# An antibody Fv against a cupin domain protein

The surface this antibody covered on a cupin domain-containing protein from a Chloroflexota bacterium was built from β-strands and their adjoining loops. It offered exposed backbone, a small hydrophobic patch and several arginines.

Target sequence: MSAETFMRVTNRADKPLADLVPGVRRAIFFDAAEGSAQLSFGAVEIDPGREIPVHRHRIGDRYVEEGFFVVDGEGEVRVGEQSSPIRAGSFCVMSPADGFHSIRNTGSKALKFVMCFAGTGVQMERKT

Starting Fv: VH: DVQLQESGPSLVKPSQTLSLTCSVTGDIDPDDYWSWIRKFPGNRLEYMGFVKDEDNIFYNPSLKSRISITRDTSKNQYYLDLNSVTTEDTATYYCANDYFDYWGQGTLVTVSA VL: DIVLTQSPATLSVTPGNSVSLSCRASQSVSSDLHWYQQKSHESPRLLIKYATTRLSGIPSRFSGSGSGTDFTLSINSVETEDFGMYFCQQTYALPYTFGGGTKLEIK

The two are predicted to dock like this:
């Protein structure tokens, strides 16, 4: 039977964060196996002085925009040659979808944020 | 495109240091991560670690600080040192690029008395 | 470490028939699961990245599916050059890990 439920709740503590690169951990919520059709979320933590390497996001052959909300800490987001500080309470969207970006912790405690993508099965494509 | 080639001794005695070189040619991005992987007899693959630069290095905890991965940017060479080897370190050693779409041919290293 | 369990360990097939190879992760790896082919005396060859994306130059008879913990590599109409070892690998969490492999052999 197809799922008739249009609500799914998963708590951040239900998925342990996994090491992406040294000093950066995340978990992805609502991939296709969890029944989402159009959205996925992630919870990310970055240690002081560390960063997510320059990257962009894709699903198959298309690029997708990332939005995020900073839960705690301080950092910097860079898209191409532009950058902006971020802190607890900051909302960010990064466009265009095929643009490369990075996120760095500039503070003294963990930078924590929630990210969102328009789609499931999101792949991280590092710049080479 | 890049090409990778492993080189080094094929026989190492127990308790010695295994030292291998990965030589890279082609379209090399200095910001890439370069990995070492080994395949044991019996087809078990183990990811050993990577290097990008002095601040961006990962070593598999299973190797318990026996491992060192370094680079010489001027030569486009990446080095694996594995200390205090035992016969259990006998394996085929590979280097690979960040995306694992380019691998070296592999070099069999036997640890034997 | 995330454990990847591949099944079956050996799969015997007559050329022309289709097969499916399984990889099961001990915890979710989202879509960060990749498939390799390795023939005797060769390096691993990446076939499918991110569960479903076939690399350029890989025959269309290869396809991947799955997300989370359960993944499948499918080979439609197996050809004689397809025999060899197949491995899955996760890159969701450090250290990256590989499955134990499935040997695809001629029946």
């Amino acid at each position: 039977m197809s799922a008739e439920t249009f609500m799914r709740v998963t708590n951040r503590a239900d998925k342990p964060l996994a090491d992406l690169v040294p000093g950066v951990r995340r978990a992805i919520f609502f991939d296709a196996a969890e029944g989402s059709a159009q959205l996925s979320f992630g919870a990310v933590e970055i240690d002081p002085g560390r960063e997510i390497p320059v990257h962009r996001h894709r699903i198959g052959d298309r690029y997708v925009e990332e939005g995020f909300f900073v839960v705690d800490g301080e950092g910097e987001v860079r898209v191409g040659e532009q950058s902006s500080p971020i802190r607890a309470g900051s909302f960010c969207v990064m466009s265009p979808a095929d643009g490369f970006h990075s996120i760095r912790n500039t503070g003294s405690k963990a930078l924590k944020f929630v990210m969102c993508f328009a789609g499931t099965g999101v792949q991280m494509e590092r710049k080479t | 495109d890049v090409q990778l080639q492993e080189s080094g001794p094929s026989l190492v005695k127990p308790s010695q240091t295994l030292s291998l070189t990965c030589s890279v040619t082609g379209d090399i991005d200095p910001d890439d991560y370069w990995s070492w992987i080994r395949k044991f007899p019996g087809n078990r693959l183990e990811y050993m670690g990577f290097v990008k630069d002095e601040d961006n290095i990962f070593y598999n905890p299973s190797l318990k600080s026996r491992i060192s991965i370094t680079r010489d940017t001027s030569k486009n060479q990446y080095y694996l040192d594995l200390n205090s080897v035992t016969t259990e370190d006998t394996a085929t050693y590979y280097c690979a690029n960040d995306y694992f779409d380019y691998w070296g041919q592999g070099t069999l290293v036997t640890v034997s008395a | 470490d995330i454990v990847l369990t591949q099944s079956p360990a050996t799969l015997s097939v007559t050329p022309g028939n289709s097969v499916s190879l399984s990889c099961r992760a001990s915890q979710s790896v989202s879509s960060d699961l990749h498939w390799y082919q390795q023939k005797s005396h060769e390096s691993p060859r990446l076939l499918i990245k991110y569960a479903t994306t076939r690399l350029s130059g890989i025959p269309s008879r290869f396809s991947g599916s799955g997300s989370g913990t359960d993944f499948t590599l499918s080979i439609n109409s197996v050809e004689t050059e397809d025999f060899g070892m197949y491995f899955c690998q996760q890159t969701y969490a450090l250290p990256y890990t590989f499955g134990g492999g499935t040997k695809l052999e001629i029946k």

All structures, and every judgment of whether a swap helped, hurt or preserved binding, came from computation rather than experiment. Numbering is sequential along each chain, with no antibody scheme applied.

In the starting model, VL CDR1 and CDR3 lay against target Ala18 to Ile28, with VL Asp32 salt-bridged to target Arg26. VL CDR2 and VH CDR3 followed the target's C-terminal strand, where VH Asp98 paired with target Arg126.

## Variant 1

For VH Asp29His/VL Tyr50Val/VL Tyr92Trp, predicted affinity fell far below that of the starting design, the first incumbent. VL Tyr92 had rested on target Ala18 and Arg26 and hydrogen-bonded to the Ile28 backbone. VL Tyr50 had bonded to the backbone of target Met124, and VH Asp29 had touched target Thr128. Losing both tyrosine hydroxyls was a plausible cause, but the variant could not be placed reliably.

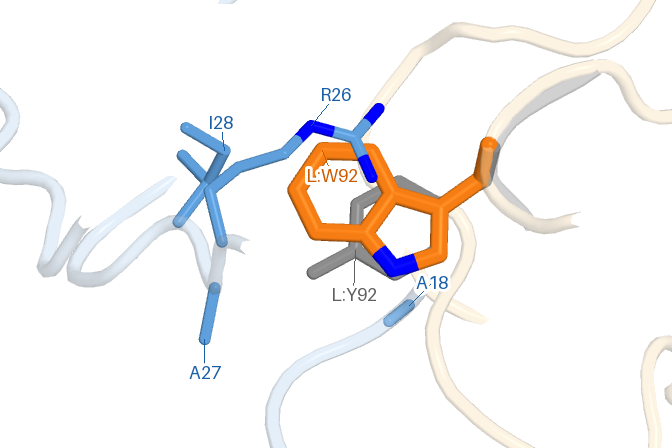
VL Tyr92Trp laid onto the earlier pose, with the old side chain gray, the new one orange and target Ala18, Arg26 and Ile28 blue. Only one of the repeated predictions is pictured each time, with dashes for its possible hydrogen bonds; the text goes by what most predictions agree on, which may be fewer bonds.

## Variant 2

Carrying VH Tyr33Gln/Phe58Thr/Tyr99Trp, the Fv was predicted to bind far less readily. VH Tyr33 had leaned on target Pro53 and Arg126, VH Phe58 had grazed target Pro22, and VH Tyr99 had hydrogen-bonded to the target's Arg126 backbone. No trustworthy pose emerged, and the cost of removing two rings could not be separated from that of enlarging the third.

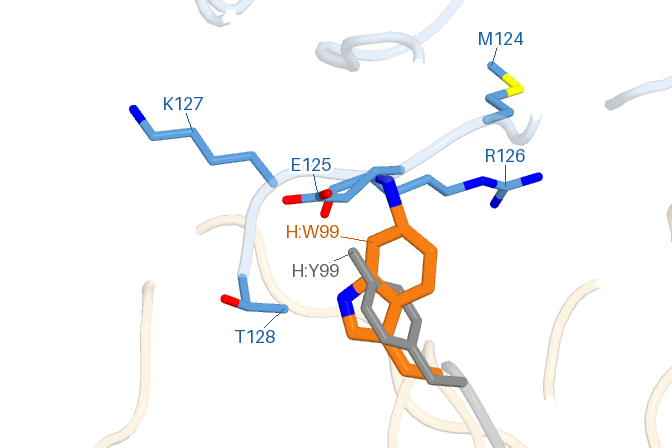
VH Tyr99Trp beside target Met124 to Thr128.

## Variant 3

Next to the incumbent, VH Phe58Leu/VL Asp32Arg/VL Tyr92Arg was expected to bind worse. The Fv adopted a different pose, with VH Leu58 against target Pro48. VL position 32 lost its salt bridge to target Arg26 and put a positive charge near target Arg25, while VL Arg92 held none of the tyrosine's contacts. Added arginines probably suited this already basic strand poorly.

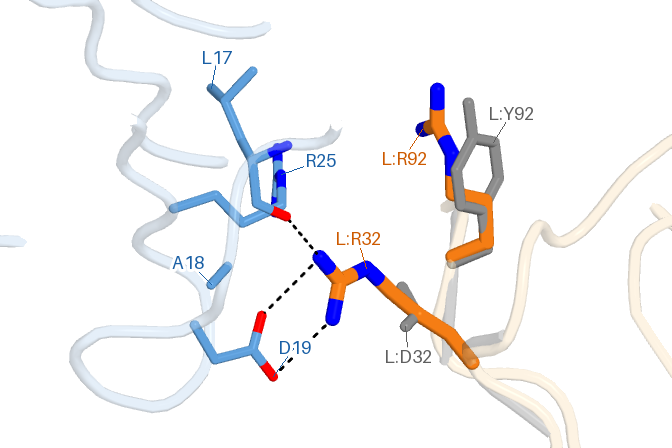
VL Tyr92Arg/Asp32Arg near target Ala18, Asp19 and Arg25, with the old binder laid onto the new pose.

## Variant 4

VH Tyr33Phe/Lys52Gly was predicted to benefit binding and became the incumbent. VH Phe33 stayed against target Arg126 but lost Pro53, and neither residue at VH position 52 engaged the target steadily. The contacts did not explain the gain. Shedding a hydroxyl or a positive charge near target arginines may have helped, but neither swap was tested alone.

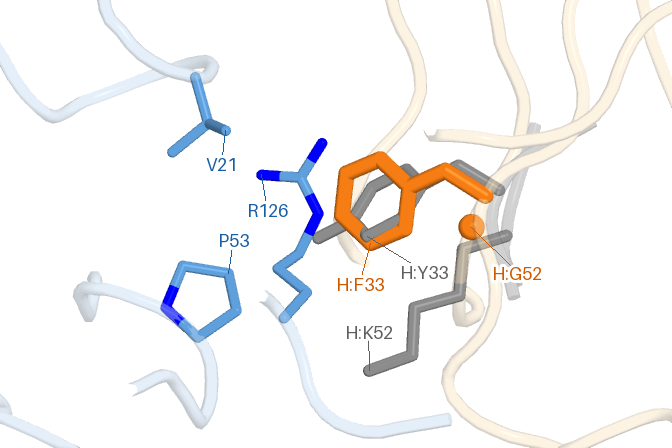
VH Tyr33Phe/Lys52Gly with target Val21, Pro53 and Arg126.

## Variant 5

The computed effect of VH Phe50Met/VH Tyr99His/VL Ser28His was to weaken binding greatly. VH Met50 still met target Pro22, and VL His28 found no lasting partner. VH His99 gave up target Glu125, and its hydrogen bond moved from the backbone of Arg126 to that of Lys127. VH Phe33 also left target Arg126 for Val21 and Pro22, suggesting a disturbed hold on the C-terminal strand.

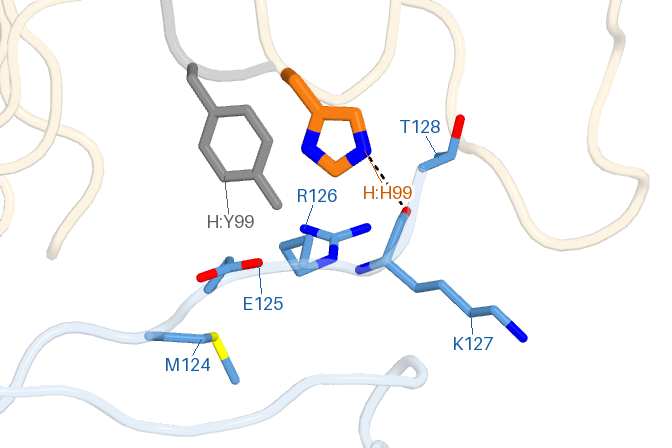
VH Tyr99His alongside target Glu125, Arg126, Lys127 and Thr128.

## Variant 6

Introducing VH Ile28Ser/VL Leu94Ile left predicted affinity about unchanged, so the incumbent stayed. VH position 28 made no steady contact either way. VL Ile94 kept the main-chain hydrogen bond to target Asp19 and extended its packing from Asp19 and Val21 to Leu20 and Pro22. Losses elsewhere, including the bond from VH Asn56 to target Arg50, may have offset this.

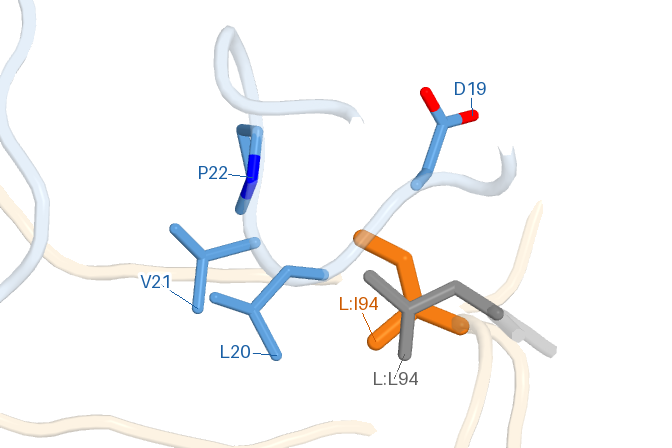
VL Leu94Ile against target Asp19, Leu20, Val21 and Pro22.

## Variant 7

For VL Thr91Val/Leu94Ile, modelled affinity stayed roughly level, and the pair was not kept. VL Thr91 had only brushed target Arg26, and valine made no persistent contact. VL Ile94 again reached target Pro22, as did VH Phe58, without evident benefit.

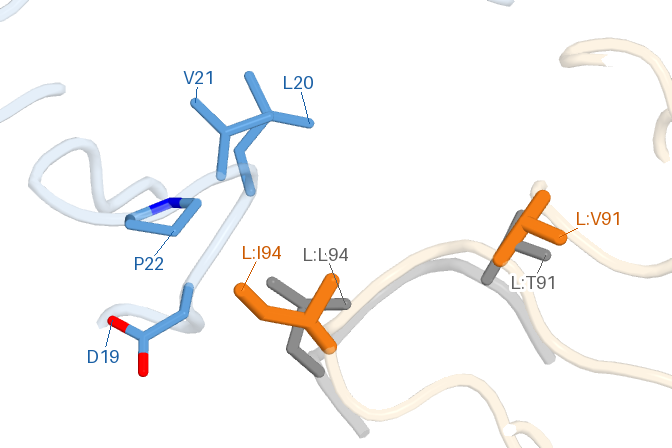
VL Thr91Val/Leu94Ile with target Asp19 to Pro22.

## Variant 8

With VL Arg54Leu/Leu94Ile, the Fv was predicted to bind much as before, leaving the incumbent in place. Neither residue at VL position 54 engaged the target. VL Ile94 spread across target Asp19 to Pro22, while VH Phe58 replaced VH Phe50 on that proline. Contacts seemed to be redistributed more than improved.

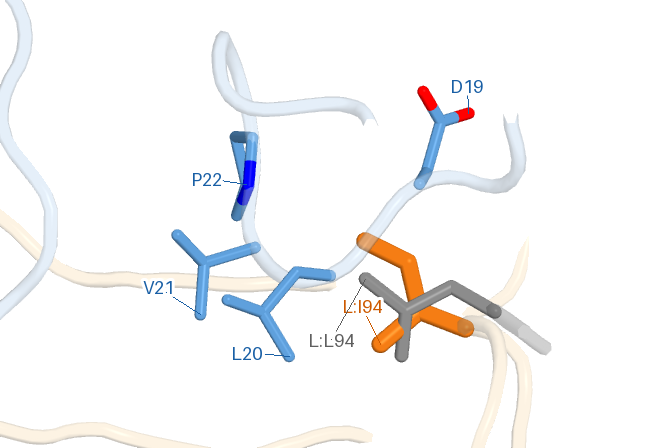
VL Leu94Ile beside target Asp19 to Pro22.

## Variant 9

Compared with the incumbent, VL Leu94Gly was expected to bind far worse. The leucine had lain against target Asp19 and Val21 while its backbone bonded to Asp19, and without it no dependable pose was found. Glycine can form the same backbone bond, so this single swap pointed to a need for a side chain that covers the hydrophobic patch, restrains the loop, or both.

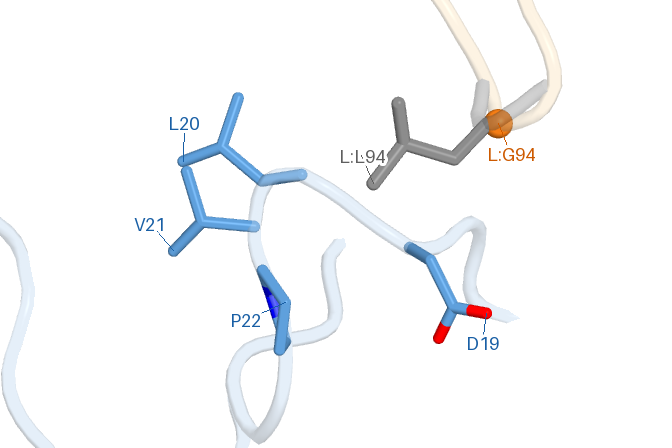
VL Leu94Gly laid onto the earlier pose, beside target Asp19 to Pro22.

## Variant 10

Applied to the incumbent, VH Ile28Ser/VH Asp29Ile/VL Leu94Ile was predicted to improve binding, and all three swaps were carried forward. VH Ile29 lost the aspartate's contact with target Thr128, which VH Pro30 took over, and VL Ile94 added target Pro22.

Only VH Asp29Ile distinguished this from the neutral variant 6, so it made the difference in this background. Since VH Ile29 had no steady partner, the effect was probably indirect, perhaps through reshaping the acidic VH CDR1 or reducing its charge.

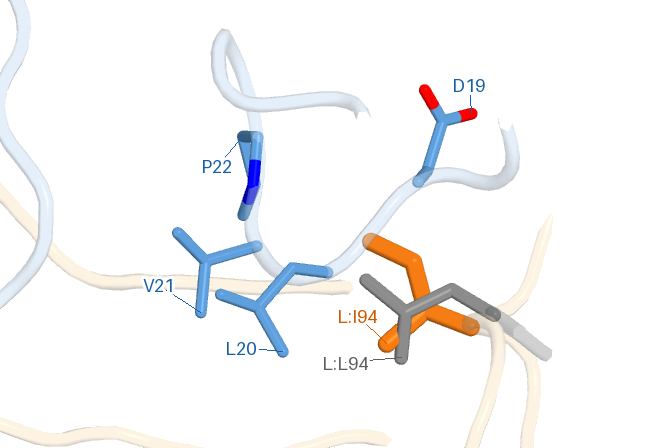
VL Leu94Ile with target Asp19, Val21 and Pro22.

## Variant 11

VL Thr91Val strengthened predicted binding and gave a new incumbent. Neither threonine nor valine held the target directly. Elsewhere, VH Asp31 gained a main-chain hydrogen bond with target Thr128 and, along with VH Phe33, replaced VH Pro30 against that residue. VL Ser31 lost target Gly121, and VL Tyr50 lost its bond to target Met124.

The same valine had brought no gain in variant 7, which lacked VH Ile28Ser/Asp29Ile. Its benefit therefore appeared to depend on the altered VH CDR1.

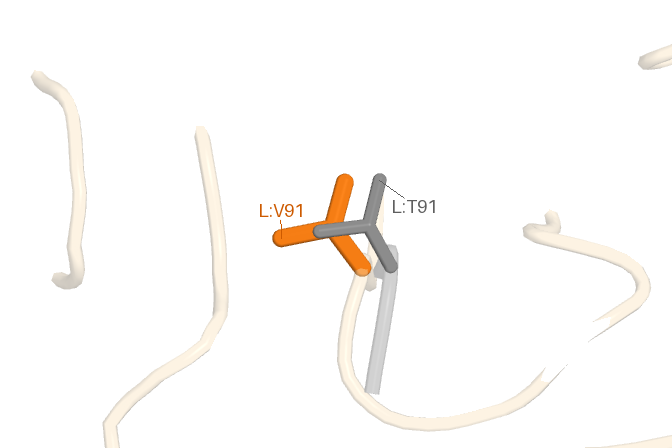
VL Thr91Val, with no target residue near enough to be drawn.

## Variant 12

Introducing VH Asp32Lys/Phe58Leu/Asp98Glu sharply decreased computed affinity. VH Glu98 preserved the salt bridge to target Arg126, but VH Lys32 now skimmed that arginine and VH Leu58 lost target Pro22. The pose shifted, and VH Asp31 and Phe33 released target Thr128. The longer acid, the reversed charge or the missing ring could each have contributed.

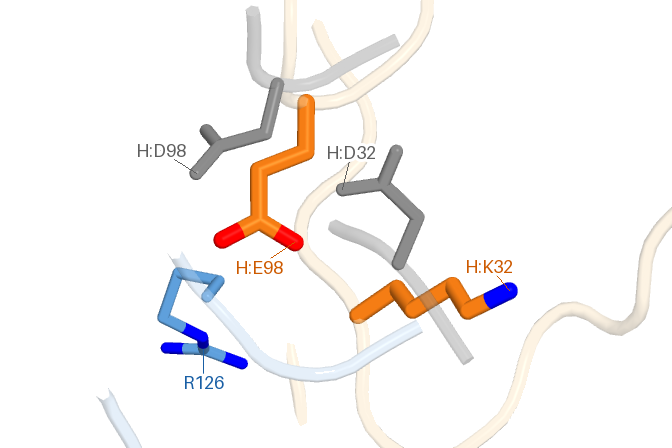
VH Asp32Lys/Asp98Glu around target Arg126.

## Variant 13

For VH Gly52Tyr/VL Tyr92Phe/VL Ala93Ile, predicted affinity dropped steeply. No reliable pose resulted. VH Gly52 had sat at the fringe of target Thr128, and VL Ala93 beside target Ala18 and Asp19, so bulky replacements may have crowded the interface. VL Phe92 also lacked the hydroxyl for bonding to the backbone of target Ile28.

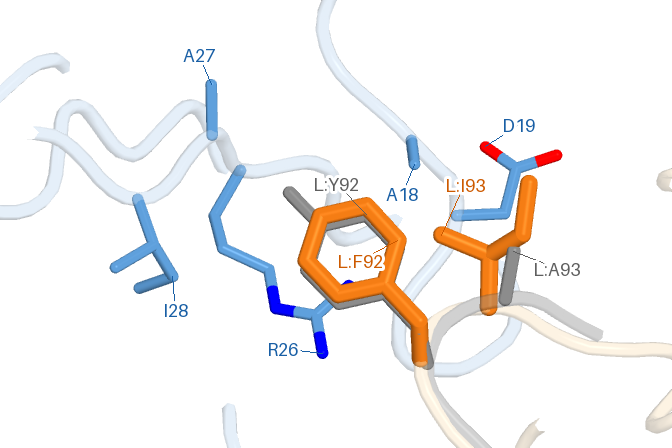
VL Tyr92Phe/Ala93Ile laid onto the earlier pose, with target Ala18, Asp19, Arg26 and Ile28.

## Variant 14

Bearing VH Asp98Leu, the Fv was predicted to bind much less readily. Leucine still lay against target Arg126 but could not replace the salt bridge, and VH Asp31 and Phe33 lost target Thr128. This lone swap suggested that the arginine needed a countercharge, which nonpolar packing could not supply.

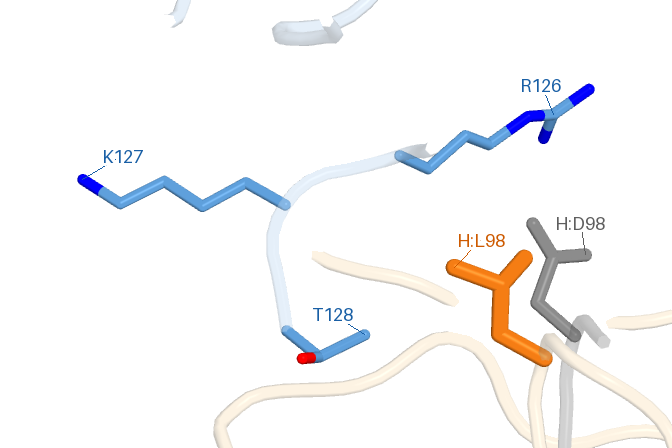
VH Asp98Leu beside target Arg126, Lys127 and Thr128.

## Variant 15

Against the incumbent, VH Tyr99His/VL Tyr92Gln was modelled as binding worse. VH His99 retained target Glu125 and the bond to the Arg126 backbone. VL Gln92 kept only its main-chain bond to target Arg26, losing the ring's packing and the bond to Ile28. That made the glutamine a reasonable suspect, although VH Asp31 and Phe33 also let go of target Thr128 and neither swap was isolated.

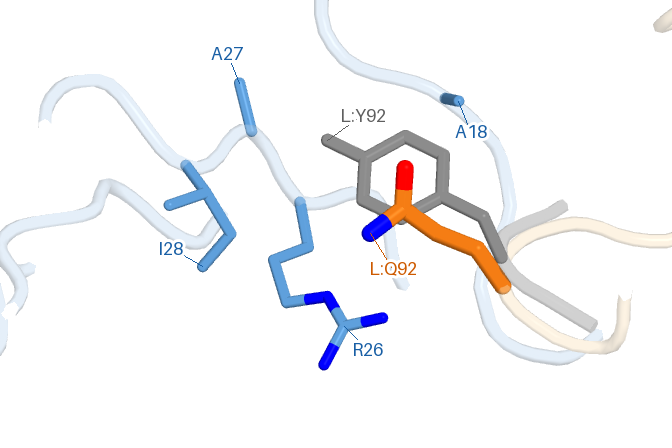
VL Tyr92Gln with target Ala18, Arg26 and Ile28.

## The final design and what this target wants

Variant 11 was the best overall, predicted to bind far better than the start and modelled with a confident interface. It carried VH Ile28Ser/Asp29Ile/Tyr33Phe/Lys52Gly and VL Thr91Val/Leu94Ile.

Final Fv: VH: DVQLQESGPSLVKPSQTLSLTCSVTGDSIPDDFWSWIRKFPGNRLEYMGFVGDEDNIFYNPSLKSRISITRDTSKNQYYLDLNSVTTEDTATYYCANDYFDYWGQGTLVTVSA VL: DIVLTQSPATLSVTPGNSVSLSCRASQSVSSDLHWYQQKSHESPRLLIKYATTRLSGIPSRFSGSGSGTDFTLSINSVETEDFGMYFCQQVYAIPYTFGGGTKLEIK

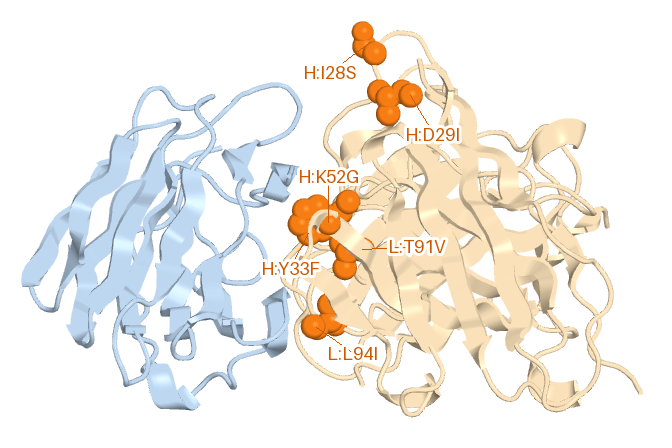
The whole final complex, with the target pale blue, the binder pale orange and side chains that differ from the start as orange spheres.

The predictions most clearly favored an aspartate at VH 98 facing target Arg126, and leucine or isoleucine at VL 94 over target Asp19 to Pro22. On the weaker evidence of combined swaps, they also favored VL Asp32 opposite target Arg26, tyrosines at VL 92 and VH 99 that both pack and bond to target backbone, and phenylalanines at VH 33 and 58.

The predicted gains left the salt bridges and those tyrosines in place, and came largely with swaps just outside direct contact, notably nonpolar residues at VH 29 and VL 91. The models disfavored glycine at VL 94 and leucine in place of the VH 98 acid. More tentatively, they argued against positive charges facing the target's arginines and against bulk at VH 52 or VL 93.